# Designing a minibinder for a Planktothrix mobilization protein

The binder covered a mostly helical surface of a mobilization protein from Planktothrix, where leucine, isoleucine, valine and alanine side chains formed a long hydrophobic strip dotted with serines. The 72-residue starting design laid two helices along this strip.

Target sequence, possibly one domain of the protein: MKNPTKFQNQSKLKRIDVRVSEAELLLLQQYSTERQLSISEYVRRCSLSRNLPRPPTHSSKTTLSILVSKLIEELSALNTIARSSNHPDISERAVSIAQLLSEISQVSL

Starting binder: SEEEEEEEESEDEEEFRRRRAEEFARLKAMAAGYARDYMEAAKDGETGQAFVARNQPPMRDFQGRLEAFIAQ

Predicted starting complex, target first:
Amino acid sequence: MKNPTKFQNQSKLKRIDVRVSEAELLLLQQYSTERQLSISEYVRRCSLSRNLPRPPTHSSKTTLSILVSKLIEELSALNTIARSSNHPDISERAVSIAQLLSEISQVSL
Amino acid sequence: SEEEEEEEESEDEEEFRRRRAEEFARLKAMAAGYARDYMEAAKDGETGQAFVARNQPPMRDFQGRLEAFIAQ
Repeated sequence: MKNPTKFQNQSKLKRIDVRVSEAELLLLQQYSTERQLSISEYVRRCSLSRNLPRPPTHSSKTTLSILVSKLIEELSALNTIARSSNHPDISERAVSIAQLLSEISQVSL
Repeated sequence: SEEEEEEEESEDEEEFRRRRAEEFARLKAMAAGYARDYMEAAKDGETGQAFVARNQPPMRDFQGRLEAFIAQ
């Protein structure tokens, strides 16, 4: 019976103290919150690991990107229904998809 | 000489943007066409399922084009 990495070193953490200005603290709070991390975890990842979780899409939150994401979700749902050979409410999905496609066709870039 | 490439990038970038605008215009026209097709499928019920099965491969290609366009 093998328990991988159940107890590896993560329960025995050491502590460092770092002084920051009030302005720096506000920035750290903002940056860590944007990435859904605690301040401590944000600082640790920035100093040691270079793999930060991506913030929720901030530069790709255009109207087009949002509509395309919703379209993909609806097409996937419709495809699942079509595969099951059960198609209650296929019409409702088709209307929703048609509406998203119409909105995409009217996006200005 | 091979390390100097300044002024030509500006003109190339404008051509790229023009080509990109043309590509998006085609994508919008495709989206409008698909919107009409799906609205018609919604009216047909049983044929709506047959329509979806027939049109998923082209729609998958269209999805890929939209995603690639956004990523540029």

All structures and shifts in binding described here came from computational prediction rather than experiment. Each design was made from the running best, initially the starting binder.

Design 1. Tyr38Ser + Gln49His altered both helices. On helix 1, Tyr38 lay against target Leu75, Ala94, Ile97 and Ala98; on helix 2, Gln49 grazed target Ala82, Ser85 and Ile90. The result was a large predicted loss, and the binder could not be placed reliably. Losing the ring probably left a cavity, although neither change was tested alone.

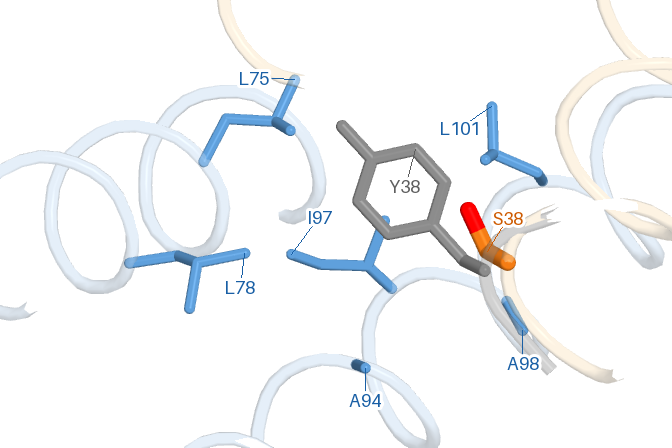
Tyr38Ser overlaid on the earlier pose, with the old side chain gray, the new one orange, and target residues including Leu75, Ala94, Ile97 and Ala98 blue. Only one of the repeated predictions is pictured each time, with dashes for its possible hydrogen bonds; the text counts only contacts that most of the models share.

Design 2. Ala31Ile + Gly45Phe enlarged two small residues. Ala31, on helix 1, sat against target Leu101, Ile104 and Ser105, while Gly45, on helix 2, had no consistent partner. The pair was predicted to destabilize the complex greatly, leaving no dependable structure. Isoleucine may have been too bulky for the space alanine filled.

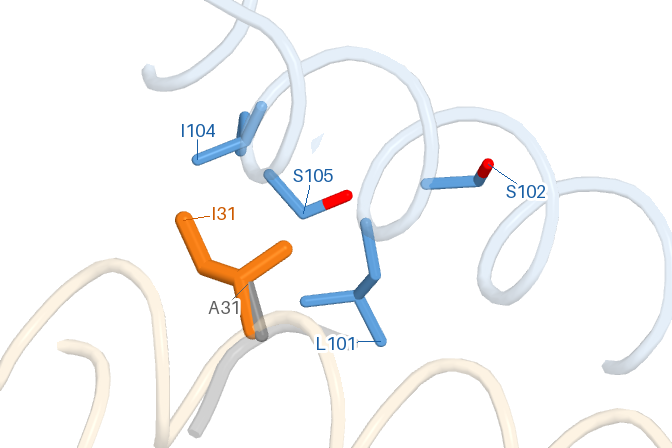
Ala31Ile overlaid on the earlier pose, beside target Leu101, Ser102, Ile104 and Ser105.

Design 3. Gly48Val added a side chain on helix 2, where glycine only brushed target Ile90. It brought a predicted gain and became the running best. Val48 rested against Ile90, and binder Gln49 acquired a hydrogen bond to the backbone of target Ser84. Valine likely filled a gap, shielding hydrophobic surface from water.

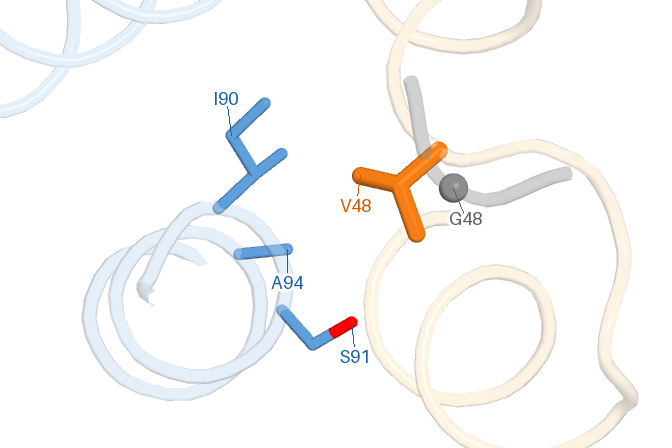
Gly48Val with target Ile90, Ser91 and Ala94.

Design 4. Ile70Leu moved a side-chain branch near the end of helix 2, where isoleucine touched target Leu64, Ser65 and Val68. Predicted binding was essentially unchanged, and the change was not kept. Leucine met the same residues, suggesting that this patch accepted either shape.

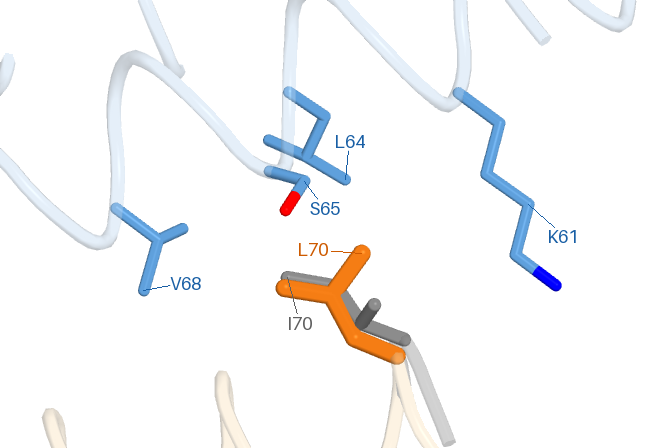
Ile70Leu with target Lys61, Leu64, Ser65 and Val68.

Design 5. Ala31Pro + Tyr34His replaced two helix 1 residues touching target Leu101; Ala31 also met target Ile104 and Ser105. A large predicted loss followed, with no trustworthy binding arrangement. Proline lacks the backbone NH needed within a helix and probably distorted it, while histidine may have offered Leu101 a less hydrophobic partner.

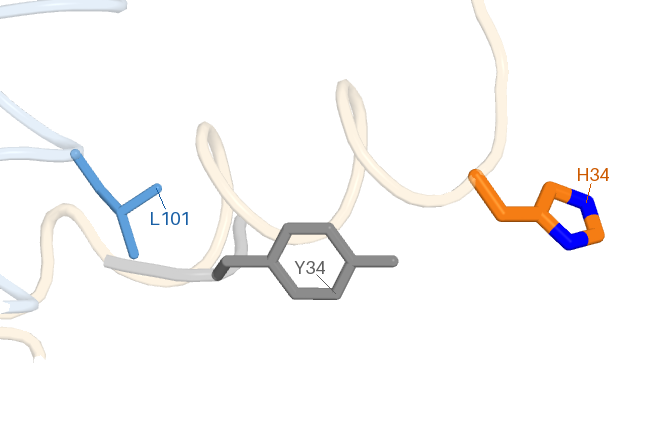
Tyr34His overlaid on the earlier pose, beside target Leu101.

Design 6. Val52Ile + Phe62Ile reshaped helix 2, where Val52 contacted target Leu78 and Ala82, and Phe62 contacted target Leu101. Together they were predicted to destabilize the complex severely, and the binder's position became uncertain. Both sites stayed hydrophobic, so shape probably mattered at one or both.

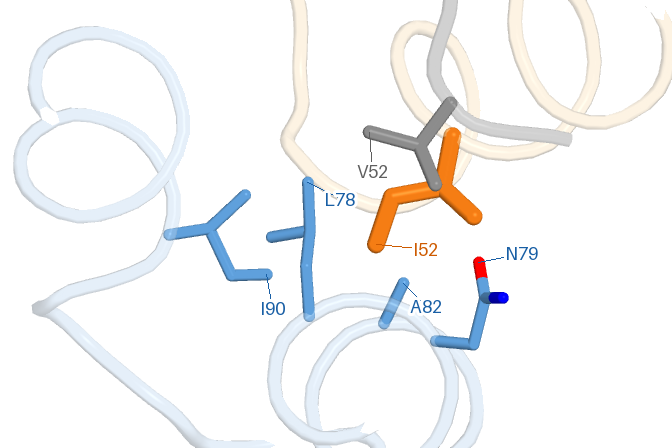
Val52Ile overlaid on the earlier pose, near target Leu78, Asn79, Ala82 and Ile90.

Design 7. Tyr38Phe removed the hydroxyl from a ring lying against target Ala94, Ile97, Ala98 and Leu101. This gave a predicted loss. Phenylalanine kept all those partners, so the contacts did not explain the preference for tyrosine.

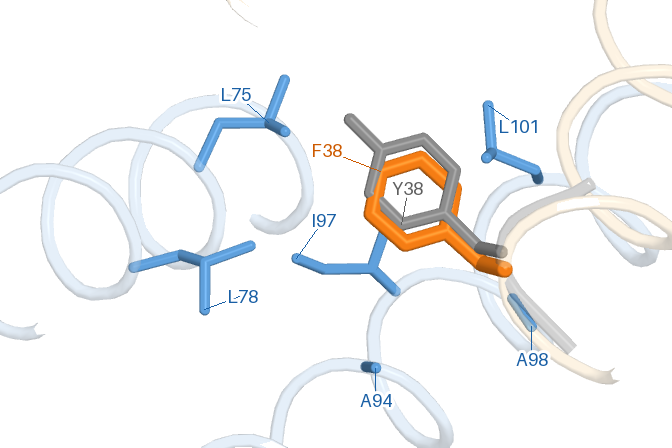
Tyr38Phe with target Leu75, Leu78, Ala94, Ile97, Ala98 and Leu101.

Design 8. Ala32Ser added a hydroxyl to a helix 1 residue that skimmed target Ser105. Predicted binding held about level, and the running best stood. Serine made the same light contact, apparently small enough to fit without adding anything useful.

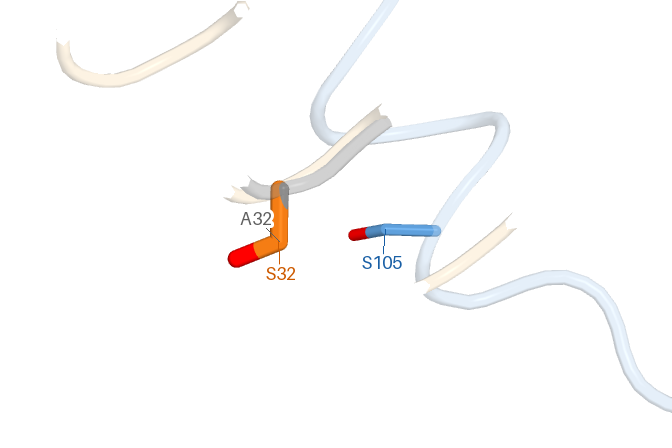
Ala32Ser beside target Ser105.

Design 9. Asp12Glu + Met39Gln + Ile70Leu spanned both helices. On helix 1, Asp12 made no lasting contact and Met39 covered target Val95 and Ala98; Ile70 met target Leu64, Ser65 and Val68. The predicted loss was large. Glu12 remained unengaged and Leu70 kept those partners, but Gln39 lost Val95 and scarcely reached Ala98. Since Ile70Leu alone had been neutral, a polar amide facing hydrophobic surface was the likeliest cause.

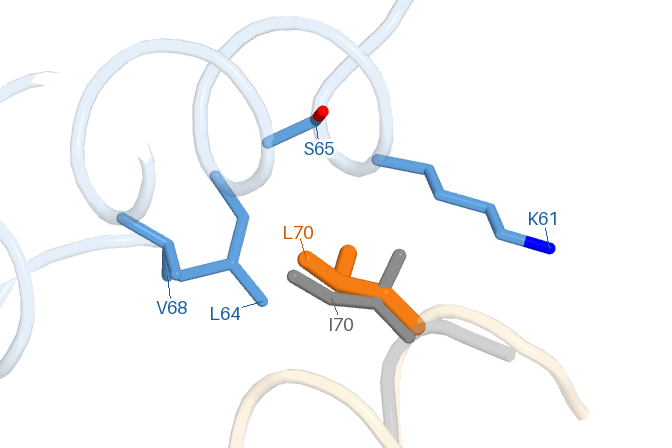
Ile70Leu in design 9, with target Lys61, Leu64, Ser65 and Val68.

Design 10. Glu67Phe put an aromatic ring on helix 2, where glutamate leaned on target Ile72. It was predicted to destabilize the complex markedly. The binder shifted, Phe67 found no stable partner, and binder Gln49 lost its hydrogen bond to target Ser84. Perhaps glutamate's flexible carbon chain could lie against Ile72 in a way the rigid ring could not.

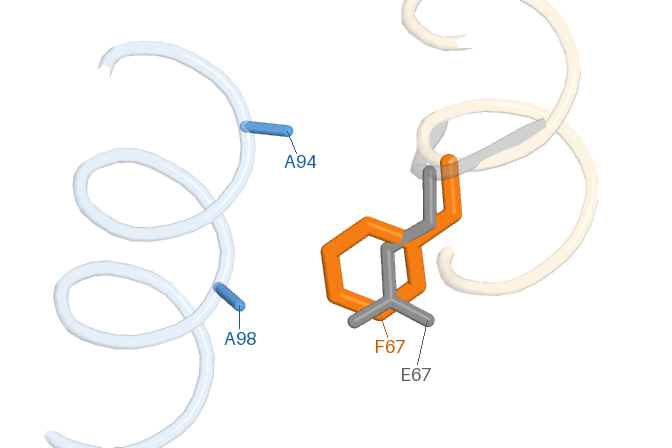
Glu67Phe with target Ala94 and Ala98, the old binder overlaid on the new pose.

Design 11. Lys28Glu + Tyr34Met reversed a charge and removed a ring on helix 1. Lys28 touched target Ser105 and hydrogen-bonded to the backbone of target Val107; Tyr34 touched target Leu101. The design suffered a large predicted loss and had no well-defined placement. Glutamate cannot donate a hydrogen bond as lysine does, a plausible cause, though methionine may have contributed.

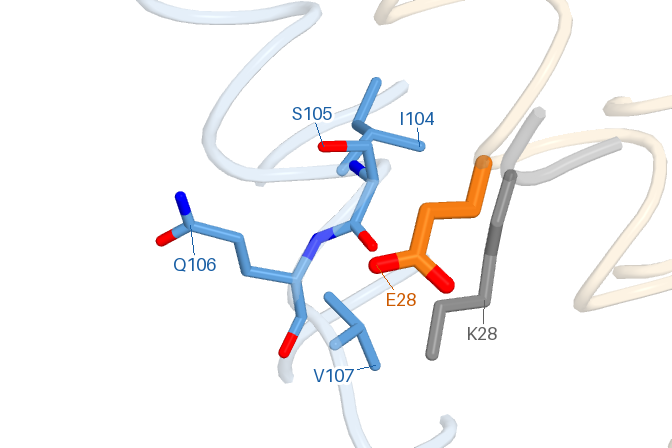
Lys28Glu overlaid on the earlier pose, near target Ile104, Ser105, Gln106 and Val107.

Design 12. Ala32Leu enlarged the alanine that lightly touched target Ser105. This alone produced a large predicted loss, with no reliable model of the complex. Given that serine had been tolerated, leucine probably caused crowding. A light contact need not mean spare room.

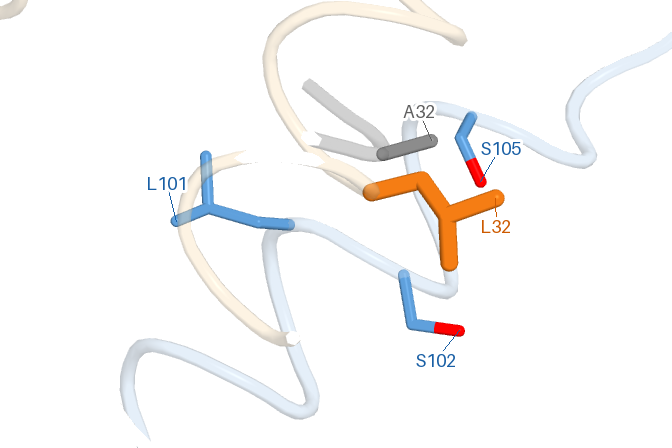
Ala32Leu overlaid on the earlier pose, near target Leu101, Ser102 and Ser105.

Design 13. Tyr38Pro + Leu66Val + Ile70Leu changed the ring over target Ala94, Ile97, Ala98 and Leu101, the helix 2 leucine against target Val68 and Ile104, and the isoleucine against target Leu64, Ser65 and Val68. These were predicted to destabilize the complex greatly, and no new contacts could be trusted. Proline was the main suspect, since it removed the ring and likely disrupted helix 1.

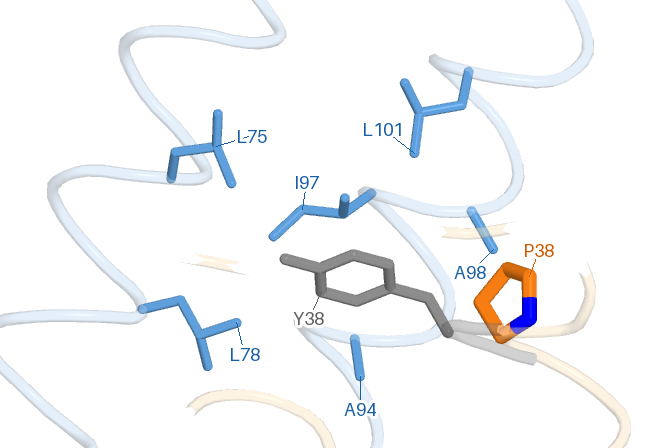
Tyr38Pro overlaid on the earlier pose, near target Ala94, Ile97, Ala98 and Leu101.

Design 14. Lys28Phe + Ala32Val replaced two neighbors of target Ser105, including the lysine hydrogen-bonded to target Val107. There was a large predicted loss, with the binding geometry unresolved. Phenylalanine could not supply that bond, and valine may have crowded binder position 32; either could have been responsible.

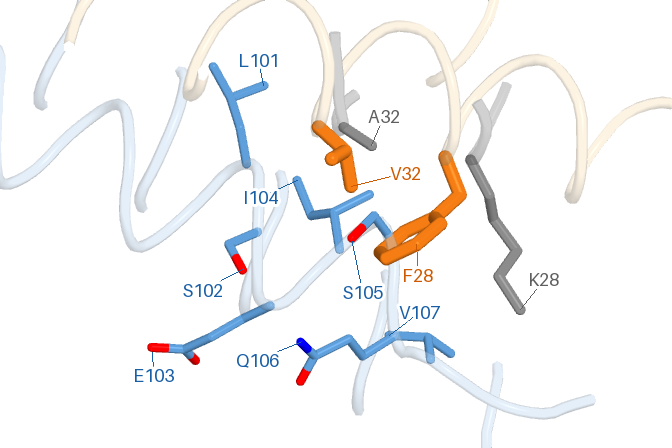
Lys28Phe + Ala32Val overlaid on the earlier pose, along target Leu101 through Val107.

Design 15. Val48Phe + Leu66Glu changed the valine against target Ile90 and the leucine against target Val68 and Ile104. The combination was predicted to destabilize the complex strongly and yielded no credible pose. Burying a charge among hydrophobic residues is usually costly, and phenylalanine may also have overfilled the space valine occupied.

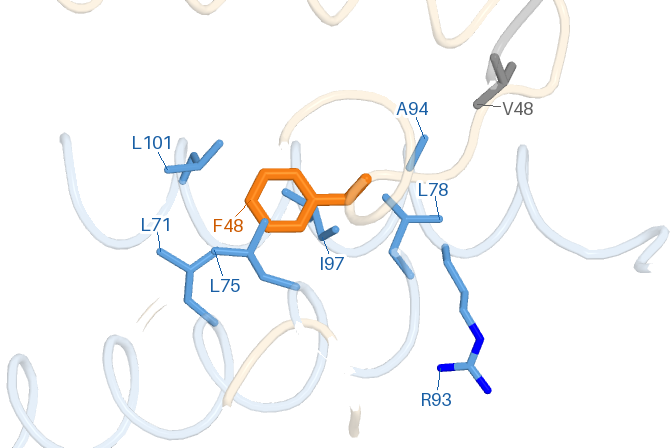
Val48Phe overlaid on the earlier pose, near target Leu75, Leu78, Ala94 and Ile97.

Design 16. Tyr34Phe + Gly45Pro altered the ring touching target Leu101 and a glycine without regular target contact. A predicted gain made this the running best, with Val48 carried along. Phe34 stayed against Leu101, and Pro45 just reached target Ser91. The less polar ring may have suited leucine, and proline, often tolerated near a helix's start, may have stiffened the beginning of helix 2. Their contributions were not separated.

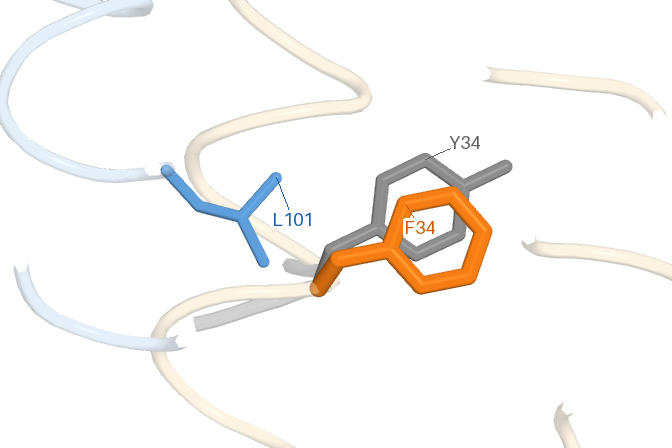
Tyr34Phe beside target Leu101.

Design 17. Met39Leu + Gln49Val + Ile70Leu introduced branched hydrophobic side chains. In the running best, Met39 covered target Val95 and Ala98, and Gln49 touched target Ala82 and Ile90, hydrogen-bonding to Ala82's backbone. Ile70 met target Leu64 and Val68, its backbone hydrogen-bonded to target Lys61. The design was predicted to stabilize the complex and became the running best. Leu39 kept methionine's partners, Val49 moved to target His87, and Leu70 added packing against target Lys61 and Ser65. Binder Tyr38 gained target Leu78 and Leu101, while binder Arg20 approached the similarly positive target Lys61. Better overall packing probably outweighed that repulsion, though no single change could be credited.

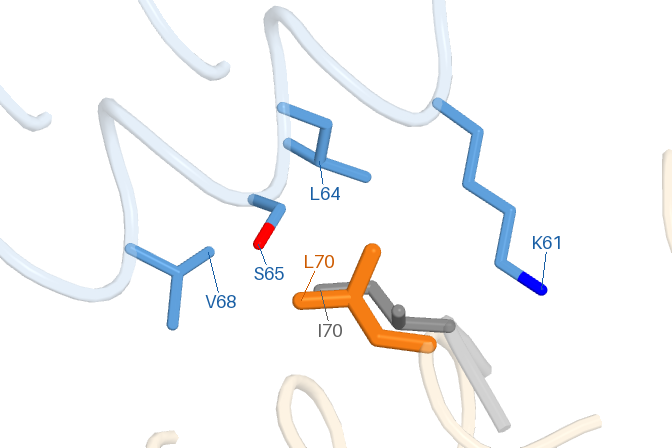
Ile70Leu in design 17, with target Lys61, Leu64, Ser65 and Val68.

Design 18. Phe34Asp exchanged the ring against target Leu101 for a short acidic side chain. A large predicted loss resulted, and the binder had no convincing placement. Aspartate probably uncovered the leucine and put a charge beside it.

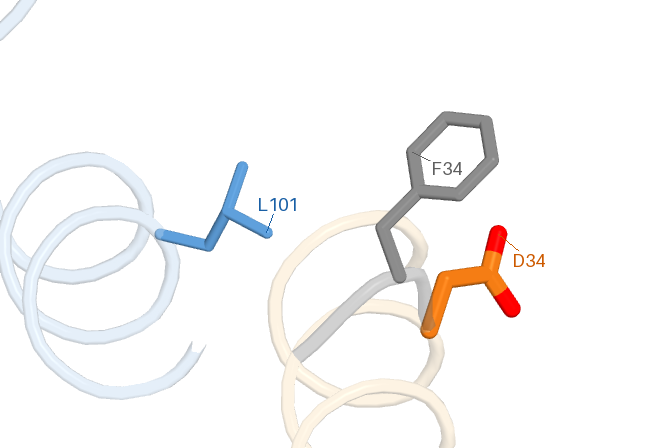
Phe34Asp overlaid on the earlier pose, beside target Leu101.

The best overall was design 17, carrying Tyr34Phe + Met39Leu + Gly45Pro + Gly48Val + Gln49Val + Ile70Leu. It showed a large predicted gain over the start, with a confidently modelled interface.

Final binder: SEEEEEEEESEDEEEFRRRRAEEFARLKAMAAGFARDYLEAAKDPETVVAFVARNQPPMRDFQGRLEAFLAQ

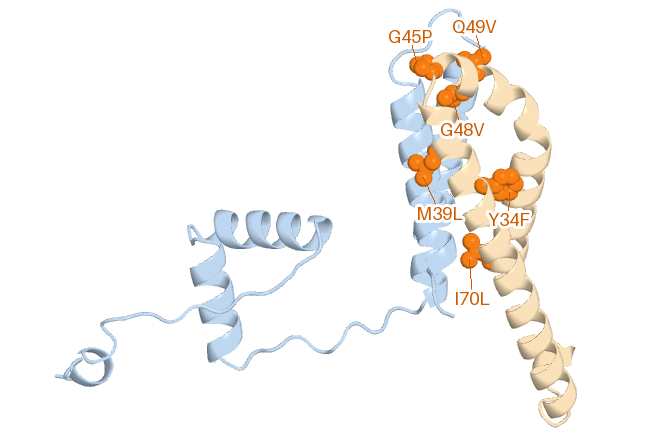
The final complex, with the target pale blue, the binder pale orange, and side chains differing from the start as orange spheres.

For this target, the predictions favored closely fitted hydrophobic side chains on both binder helices. At the center, that meant tyrosine at position 38 over target Ala94, Ile97 and Ala98, phenylalanines at 34 and 62 against target Leu101, and leucine or methionine at 39 over target Val95. Valine at binder position 48, against target Ile90, was the only change to give a predicted gain alone. Binder Pro45 and Val49 arrived in favorable combinations, and position 70 accepted leucine or isoleucine.

The predictions also favored keeping binder positions 31 and 32 small and retaining Lys28 as a hydrogen-bond donor, along with Val52, Leu66 and Glu67. They argued against bulk at 32, an aromatic ring at 67 and removal of the Tyr38 hydroxyl. On the less direct evidence of combined changes, they also disfavored proline within helix 1 and strongly polar or charged side chains at binder positions 34, 39 and 66.